Client: Which surface does this minibinder cover on the transcriptional regulator MraZ from Aromatoleum aromaticum?

Target: MFQGAIALSLDAKGRLAIPARHRDALVPDGAPLVITAHPHKCLLVYPLSAWEPIRDRIAAMPGFDPRTSAFKRLLVGFAQEEGLDAAGRVLLAGSLRQWAQLEKQVWLVGQGAHFELWSDAGWQAQQEAMLALTGDALPPGFESLAL

Starting binder: SELKAFARAQTALQTLLYKQAKDAFEDWKKGKASKEEVKDKIFVFFFDLFLFKNKMLFLSKDDPKKVAKLEKAFEKAYKETAEVFDKIIEEIDQ

Computed backbone of the complex, before any changes:
């Protein structure tokens, strides 16, 4: 289970060194990881085994639903498989770096089955938004999800 | 448990996203936001709800009873929030 936030740096070529403690879970047996886009202008970083169920569920969704088309365009349309190099680095495609507005300072944020990758500015804004949330009622129908 | 704490954090995020979409709609009523801004906030809410569901299913994949319970819980959450947001979309598109 991936958790916590880690400050990292991109190099000049757009490579990110994955923390050594996470490499076996992200790329078991040399399998590629999958990087894609989130509408909040961050990236999603999946081990292949966590990505495949998402891909399969999207493929099974009704094709005429506007949300399905938009999910496919973003999650699948930006998706790129990447391997780690010998130094444990992954190359982030220029289109993905541009989407997430990544600069040198980035944040790798654990999200259970995957990571998010944020610009420094983007991560600070998300933290501020969460700190402002107080006493708000759950969305309708969420009672069972609070476990 | 670690899974319960994760679910609470994800639920808090969904609560924030729900509020942001509702606030965008109130701003639209006041002429302070476009209907596209409202639709964008609604889209993000459902996008993250889909990811939340998939995270919970993946983390629970070895417990079929929990998977079945989660499927029902997410179906209810989708249905009830979709009822709210579909009415908003109808109103802003008039």
């Amino acid at each position: 289970m991936f958790q916590g936030a880690i400050a990292l740096s991109l190099d000049a070529k757009g490579r990110l060194a994955i923390p050594a403690r996470h490499r076996d879970a992200l790329v078991p047996d040399g399998a590629p990881l999958v990087i894609t886009a989130h509408p909040h202008k961050c990236l999603l970083v999946y081990p292949l085994s966590a990505w495949e169920p998402i891909r399969d569920r999207i493929a099974a969704m009704p094709g005429f639903d506007p949300r399905t088309s938009a999910f496919k365009r973003l999650l699948v349309g930006f998706a790129q498989e990447e391997g780690l190099d010998a130094a444990g680095r992954v190359l982030l495609a220029g289109s993905l770096r541009q989407w997430a507005q990544l600069e040198k300072q980035v944040w790798l944020v654990g999200q259970g089955a995957h990571f998010e990758l944020w610009s420094d500015a983007g991560w600070q804004a998300q933290q501020e938004a969460m700190l402002a949330l107080t006493g708000d009622a759950l969305p309708p129908g969420f009672e069972s999800l609070a476990l | 448990s670690e899974l319960k704490a994760f679910a609470r954090a994800q639920t808090a995020l969904q609560t924030l996203l729900y509020k942001q979409a509702k606030d965008a709609f109130e701003d639209w009523k006041k002429g302070k936001a476009s209907k596209e801004e409202v639709k964008d906030k609604i889209f993000v809410f459902f996008f993250d709800l889909f990811l939340f569901k998939n995270k919970m299913l993946f983390l629970s994949k070895d417990d079929p009873k929990k998977v079945a319970k989660l499927e029902k819980a997410f179906e209810k959450a989708y249905k009830e929030t979709a009822e709210v947001f579909d009415k908003i979309i109808e109103e802003i598109d008039q």

Consultant: A largely hydrophobic patch of helices, strands and loops, plus the C-terminal tail. All structures and binding effects here are model predictions, not experimental findings.

Client: The first round tries Gln10Arg, where the binder's glutamine hydrogen-bonds to target Gln111. Predicted gain, loss or no change?

Consultant: Loss. Arginine keeps that bond, but binder Asp48 and Leu57 lose contacts. The longer, charged side chain may fit less comfortably.

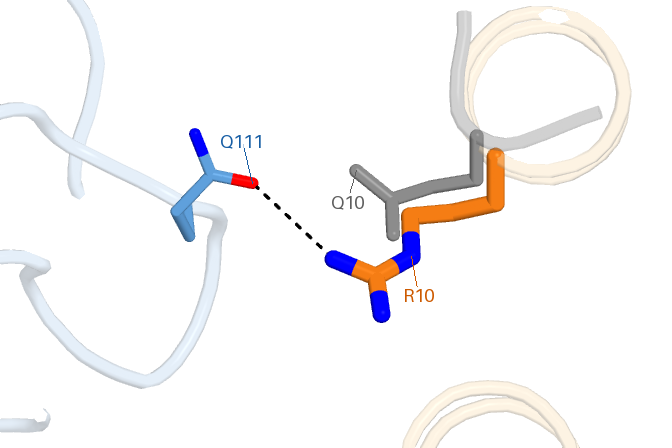
Gln10Arg beside target Gln111, with the old side chain gray, the new one orange and target residues blue. Here and below, any dashes link polar atoms that lie close in one sampled model; some don't hold up in repeat predictions, and the text doesn't count them.

Client: Binder Phe58 rests against target Ser49, Ala50 and Ala113. Is Phe58Leu expected to increase affinity?

Consultant: No; a decrease is expected. Leucine retains only Ala50, though lost coverage may not be the whole explanation.

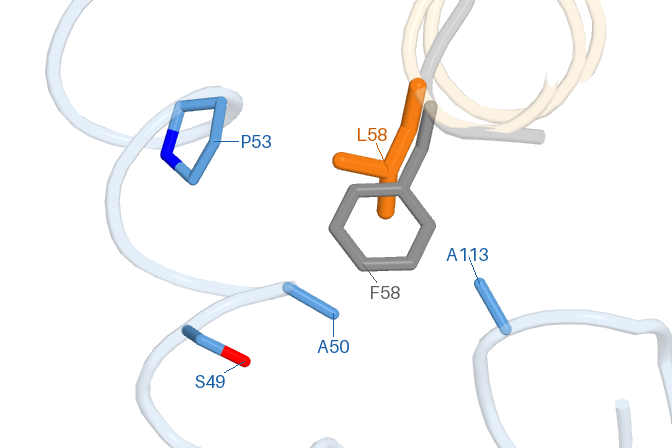
Phe58Leu with target Ser49, Ala50, Pro53 and Ala113.

Client: Binder Leu17 grazes target His40. Is predicted binding stronger or weaker with Leu17Val?

Consultant: Neither; about equal. Valine makes no lasting contact, and there was probably little to lose.

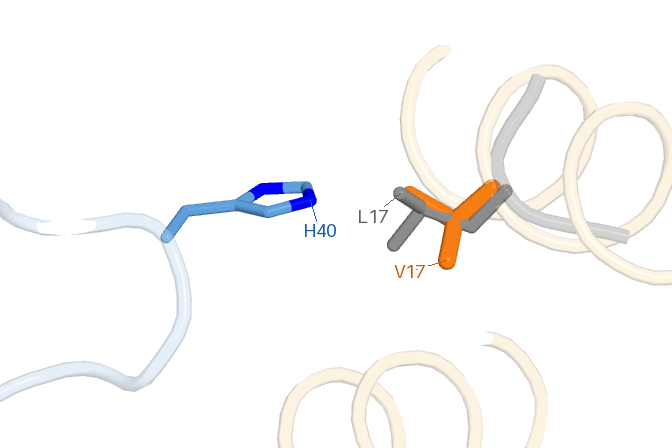
Leu17Val near target His40.

Client: Binder Asn54 lies against target Ile54 and Arg57, hydrogen-bonding to the arginine. What is predicted for Asn54Phe?

Consultant: A loss. The ring reaches target Arg57, Ile58, Met61 and Phe71, but the hydrogen bond goes, and binder Phe50 leaves target Ile54 and Arg57. Added bulk apparently disturbs its neighbor.

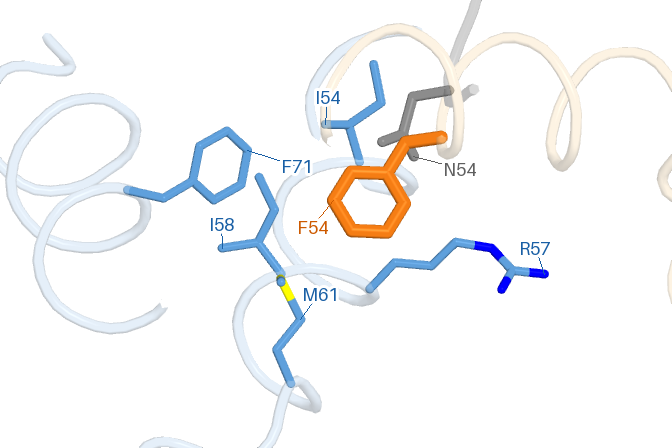
Asn54Phe with target Ile54, Arg57, Ile58, Met61 and Phe71.

Client: Binder Glu2 touches target Met1 and hydrogen-bonds to Gln3. Should Glu2Asp raise affinity?

Consultant: No; no change is expected. The shorter aspartate hardly reaches either, suggesting these contacts contribute little.

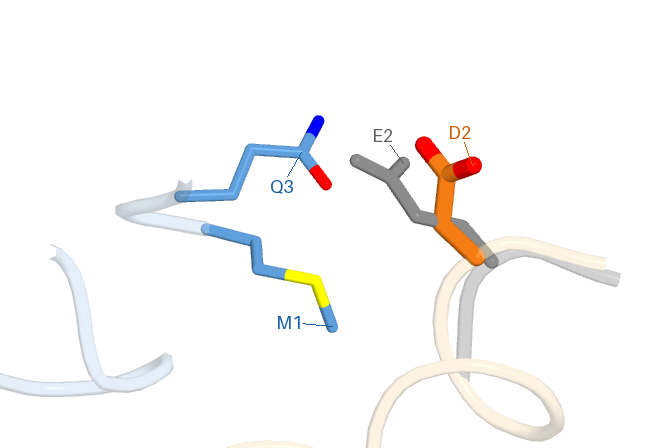
Glu2Asp with target Met1 and Gln3.

Client: Phe58Pro replaces the ring on target Ser49, Ala50 and Ala113. Stronger or weaker in the model?

Consultant: About equal, although proline has no stable target contact. The ring seems dispensable, and the contacts don't explain why leucine fares worse.

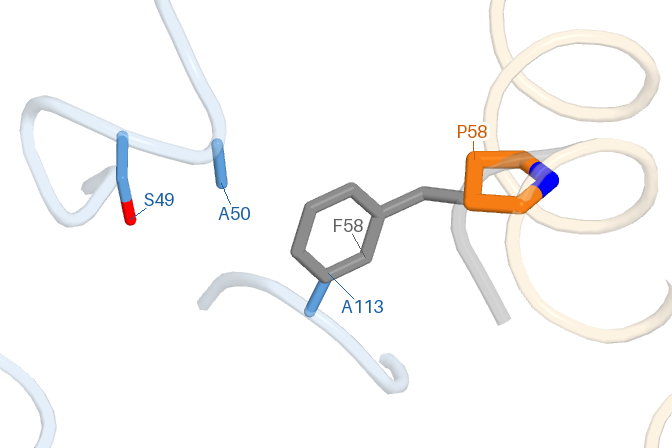
Phe58Pro with target Ser49, Ala50 and Ala113.

Client: And Phe58Gln, at that same patch: predicted gain, loss or no change?

Consultant: Loss. Glutamine touches target Pro53 instead, while binder Phe6 loses target Met1, Gln111 and Gly112. That wider disturbance may be the cost.

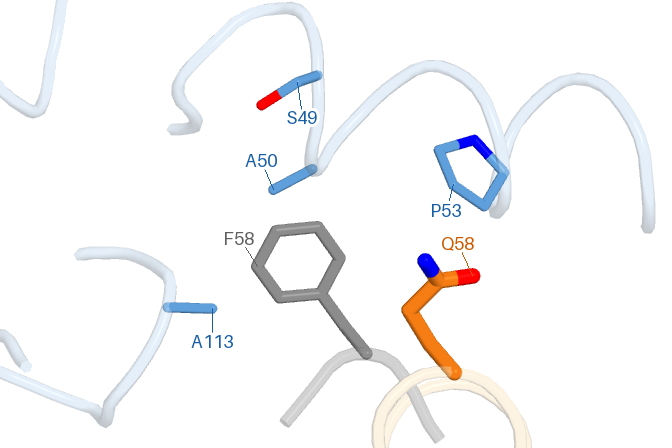
Phe58Gln with target Ser49, Ala50, Pro53 and Ala113.

Client: Binder Phe45, in the second helix, sits against Pro139 and Phe142 of the target's tail. Is Phe45Leu expected to increase affinity?

Consultant: No; a large decrease is expected. Leucine holds neither, the binder shifts position, and its first helix loses contacts. The ring probably anchors the tail, since aromatics stack well against proline and phenylalanine.

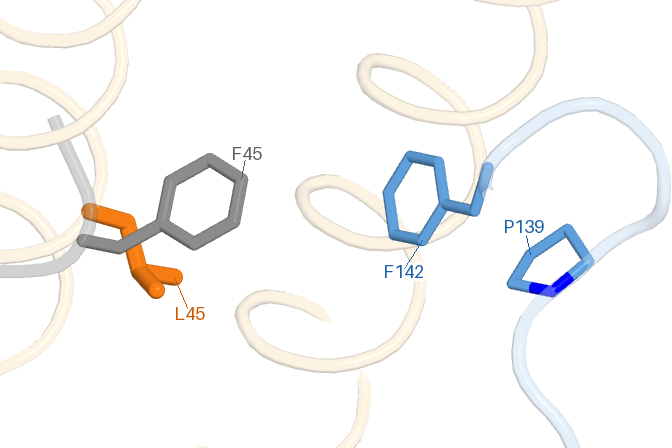
Phe45Leu with target Pro139 and Phe142.

Client: Binder Phe47 nestles among target His38, Pro39, Phe71, Leu74 and Leu75. Is Phe47Leu predicted to bind more strongly or more weakly?

Consultant: More weakly. Leucine gives up His38 and Leu74, and nearby binder Phe43, Asp48 and Leu51 each lose a contact. In this design, the smaller residue may loosen the surrounding packing.

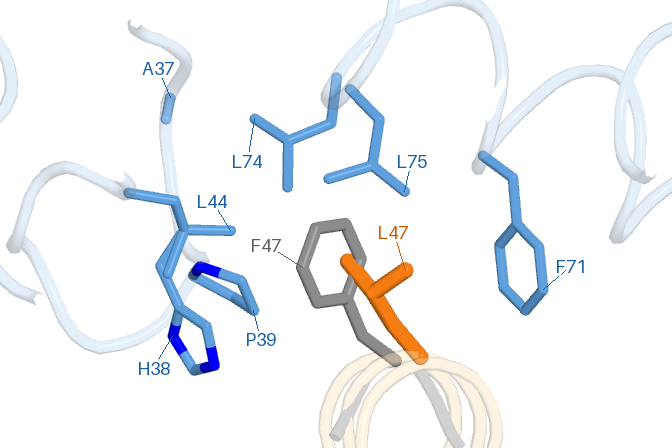
Phe47Leu with target His38, Pro39, Phe71, Leu74 and Leu75.

Client: Binder Leu16 covers target Ala129 and Met130. Does the model give Leu16Gln a gain or a loss?

Consultant: A loss. Glutamine trades both for target Leu133. A polar amide probably suits this greasy patch poorly.

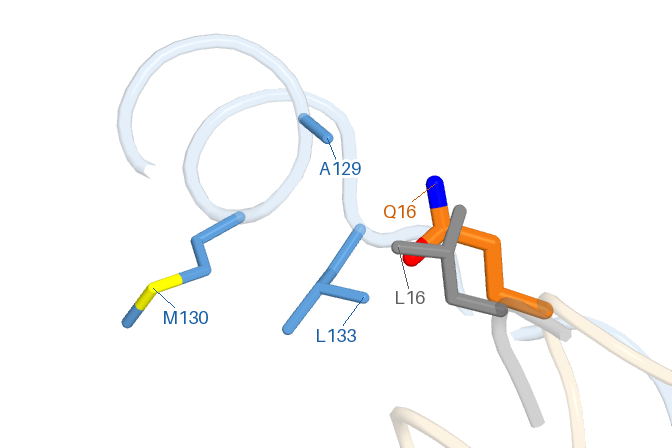
Leu16Gln with target Ala129, Met130 and Leu133.

Client: Binder Leu51 contacts target Leu44. Is an increase in affinity expected from Leu51Gln?

Consultant: No; no change is expected. Glutamine hydrogen-bonds to target Tyr46, and binder Phe47 picks up Leu44, which plausibly compensates.

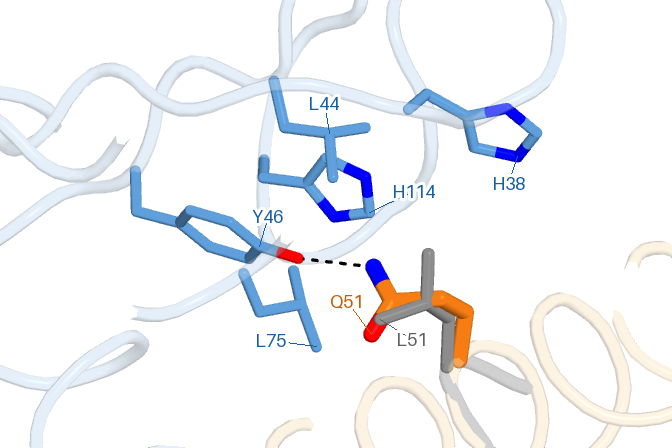
Leu51Gln with target Leu44 and Tyr46.

Client: Binder Lys55 hydrogen-bonds to target Gln111 and leans on His114. Stronger or weaker predicted binding for Lys55Ser?

Consultant: Stronger, making this the new reference. Serine only brushes target Gln111, Ala113 and His114, while binder Phe47 gains target Leu44. Perhaps confining a long, charged lysine costs more than its bond repays.

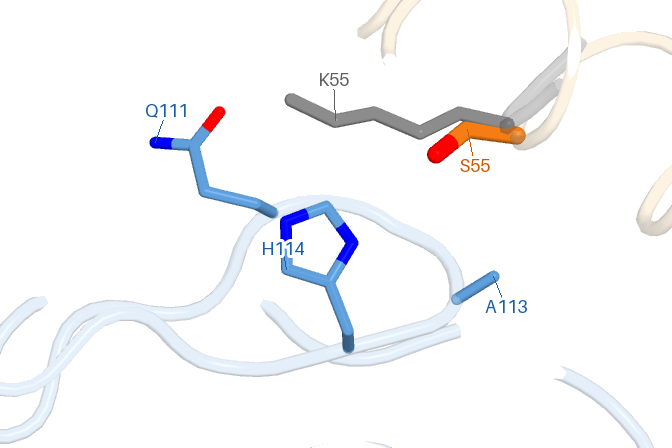
Lys55Ser with target Gln111, Ala113 and His114.

Client: In this reference, binder Ala7 just skims target Leu145. Predicted gain, loss or no change from Ala7Arg?

Consultant: Gain, and it joins Lys55Ser in the reference. Arginine lies against Leu145 and hydrogen-bonds to the backbone of target Leu145 and Leu147. Binder Thr11 also gains Leu145. Arginine's reach and hydrogen-bond donors likely help secure the tail.

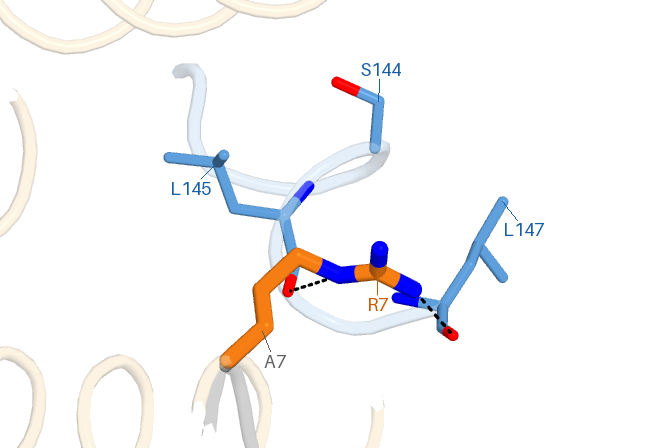
Ala7Arg with target Ser144, Leu145 and Leu147.

Client: Binder Ala12 has slight contact with target Met130 and Leu133. Is Ala12Tyr expected to increase affinity?

Consultant: No; no change is expected. Tyrosine packs against both and hydrogen-bonds to their backbone, but binder Thr11 loses its packing with target Leu145, possibly offsetting that.

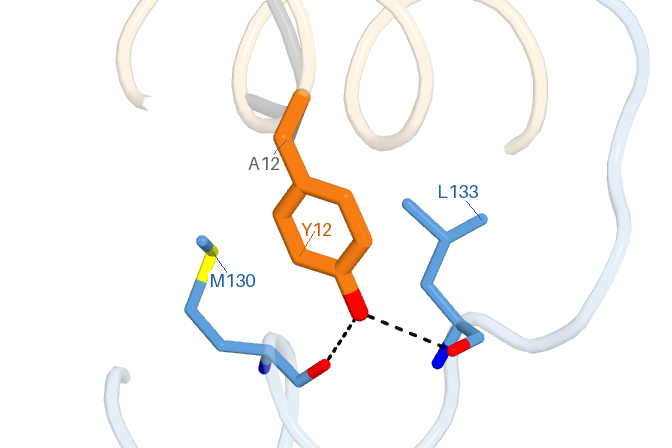
Ala12Tyr with target Met130 and Leu133.

Client: Binder Ala77, in the third helix, meets target Phe142. Is Ala77Glu modelled as stronger or weaker?

Consultant: Weaker. Glutamate touches target Gly141, Phe142 and Leu145, but binder Arg7 and Thr11 each lose a hydrogen bond to the tail's backbone. A larger, charged residue probably displaces this hydrophobic stretch.

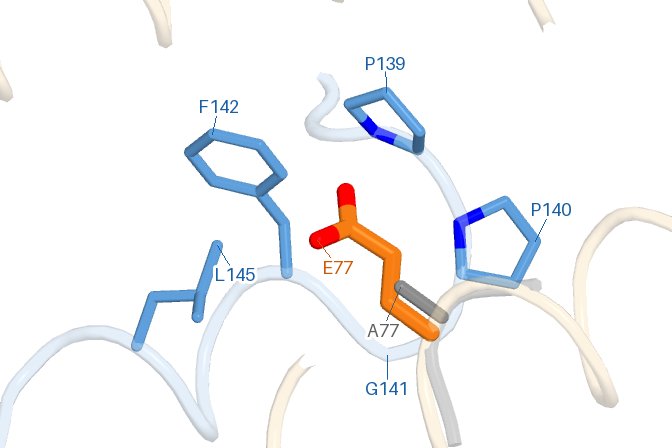
Ala77Glu with target Gly141, Phe142 and Leu145.

Client: Phe47Leu returns on the current reference, again replacing the ring among target His38, Pro39, Phe71, Leu74 and Leu75. What is the prediction?

Consultant: No change. Leucine again keeps only Pro39, Phe71 and Leu75, but binder Arg8 gains a hydrogen bond to target Leu147's backbone. A better-held tail may cushion the smaller residue. Phenylalanine stays.

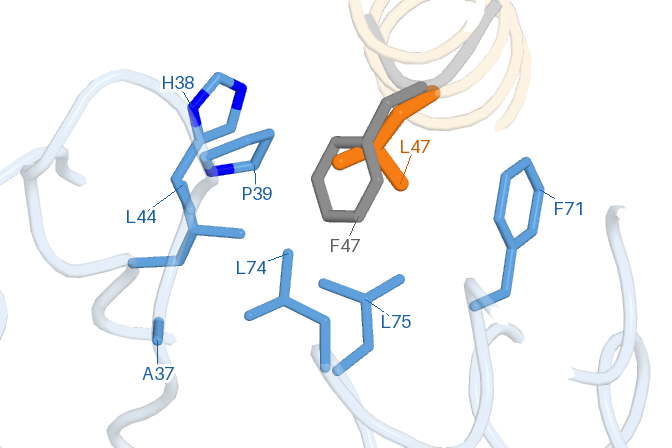
Phe47Leu with target His38, Pro39, Phe71, Leu74 and Leu75.

Client: Binder Arg7 bonds to the backbone of target Leu145 and Leu147. Should Arg7Tyr raise affinity?

Consultant: No; a decrease is expected. Tyrosine contacts target Leu145, Ala146 and Leu147, bonding to the backbone of the first two, but binder Thr11 loses its hold on Leu145. Flexible, positive arginine may suit the chain's end better.

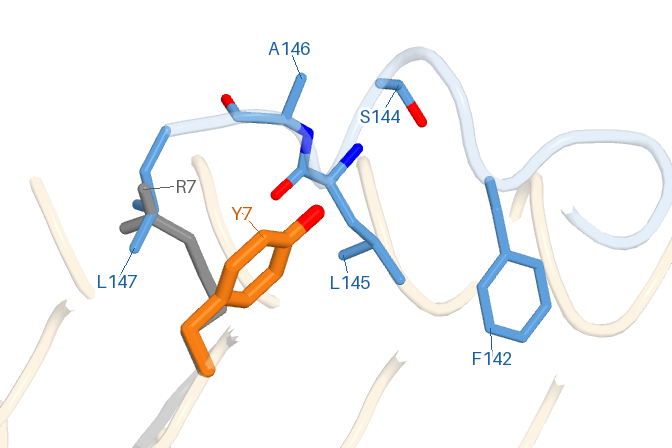
Arg7Tyr with target Leu145, Ala146 and Leu147.

Client: Phe58Tyr adds a hydroxyl to the ring on target Ser49, Ala50 and Ala113. Stronger or weaker in the model?

Consultant: Neither; about equal. Tyrosine keeps all three and hydrogen-bonds to Ser49, perhaps merely replacing a bond to water.

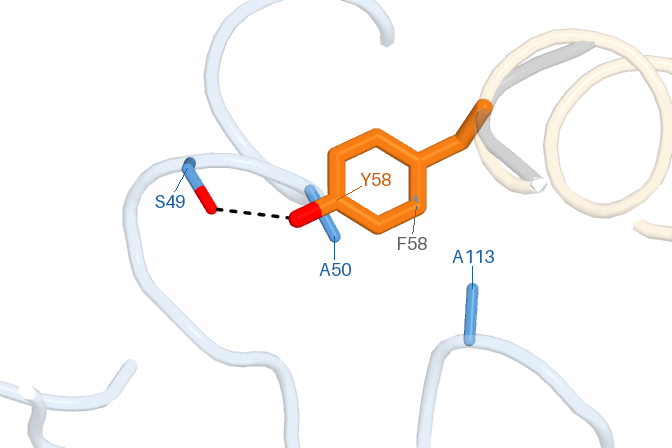
Phe58Tyr with target Ser49, Ala50 and Ala113.

Client: Which design comes out best overall?

Consultant: The one carrying the mutations Lys55Ser+Ala7Arg, predicted to bind far better than the start, with a confidently modelled interface.

Final binder: SELKAFRRAQTALQTLLYKQAKDAFEDWKKGKASKEEVKDKIFVFFFDLFLFKNSMLFLSKDDPKKVAKLEKAFEKAYKETAEVFDKIIEEIDQ

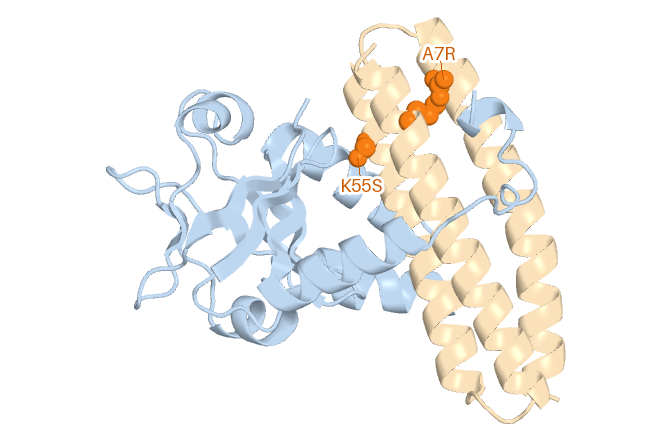
The final complex, with the target pale blue, the binder pale orange and side chains that differ from the start as orange spheres.

Client: So what does this target want from a binder?

Consultant: The predictions favor holding its tail with an aromatic ring at binder position 45, arginine at 7 and a small residue at 77. They favor a hydrophobic residue at 16, asparagine at 54, glutamine over arginine at 10 and serine over lysine at 55.

Binder Phe43, Phe47 and Phe50 cover the hydrophobic patch around target Phe71. Only Phe47 is varied, and phenylalanine is the safer choice there. Binder positions 2, 12, 17 and 51 tolerate the substitutions tried, while 58 accepts phenylalanine, tyrosine or proline, but fares worse with leucine or glutamine.

Above all, the predictions argue against shrinking Phe45 to leucine, and against bulk at 7, 54 or 77 that adds contacts while disrupting others.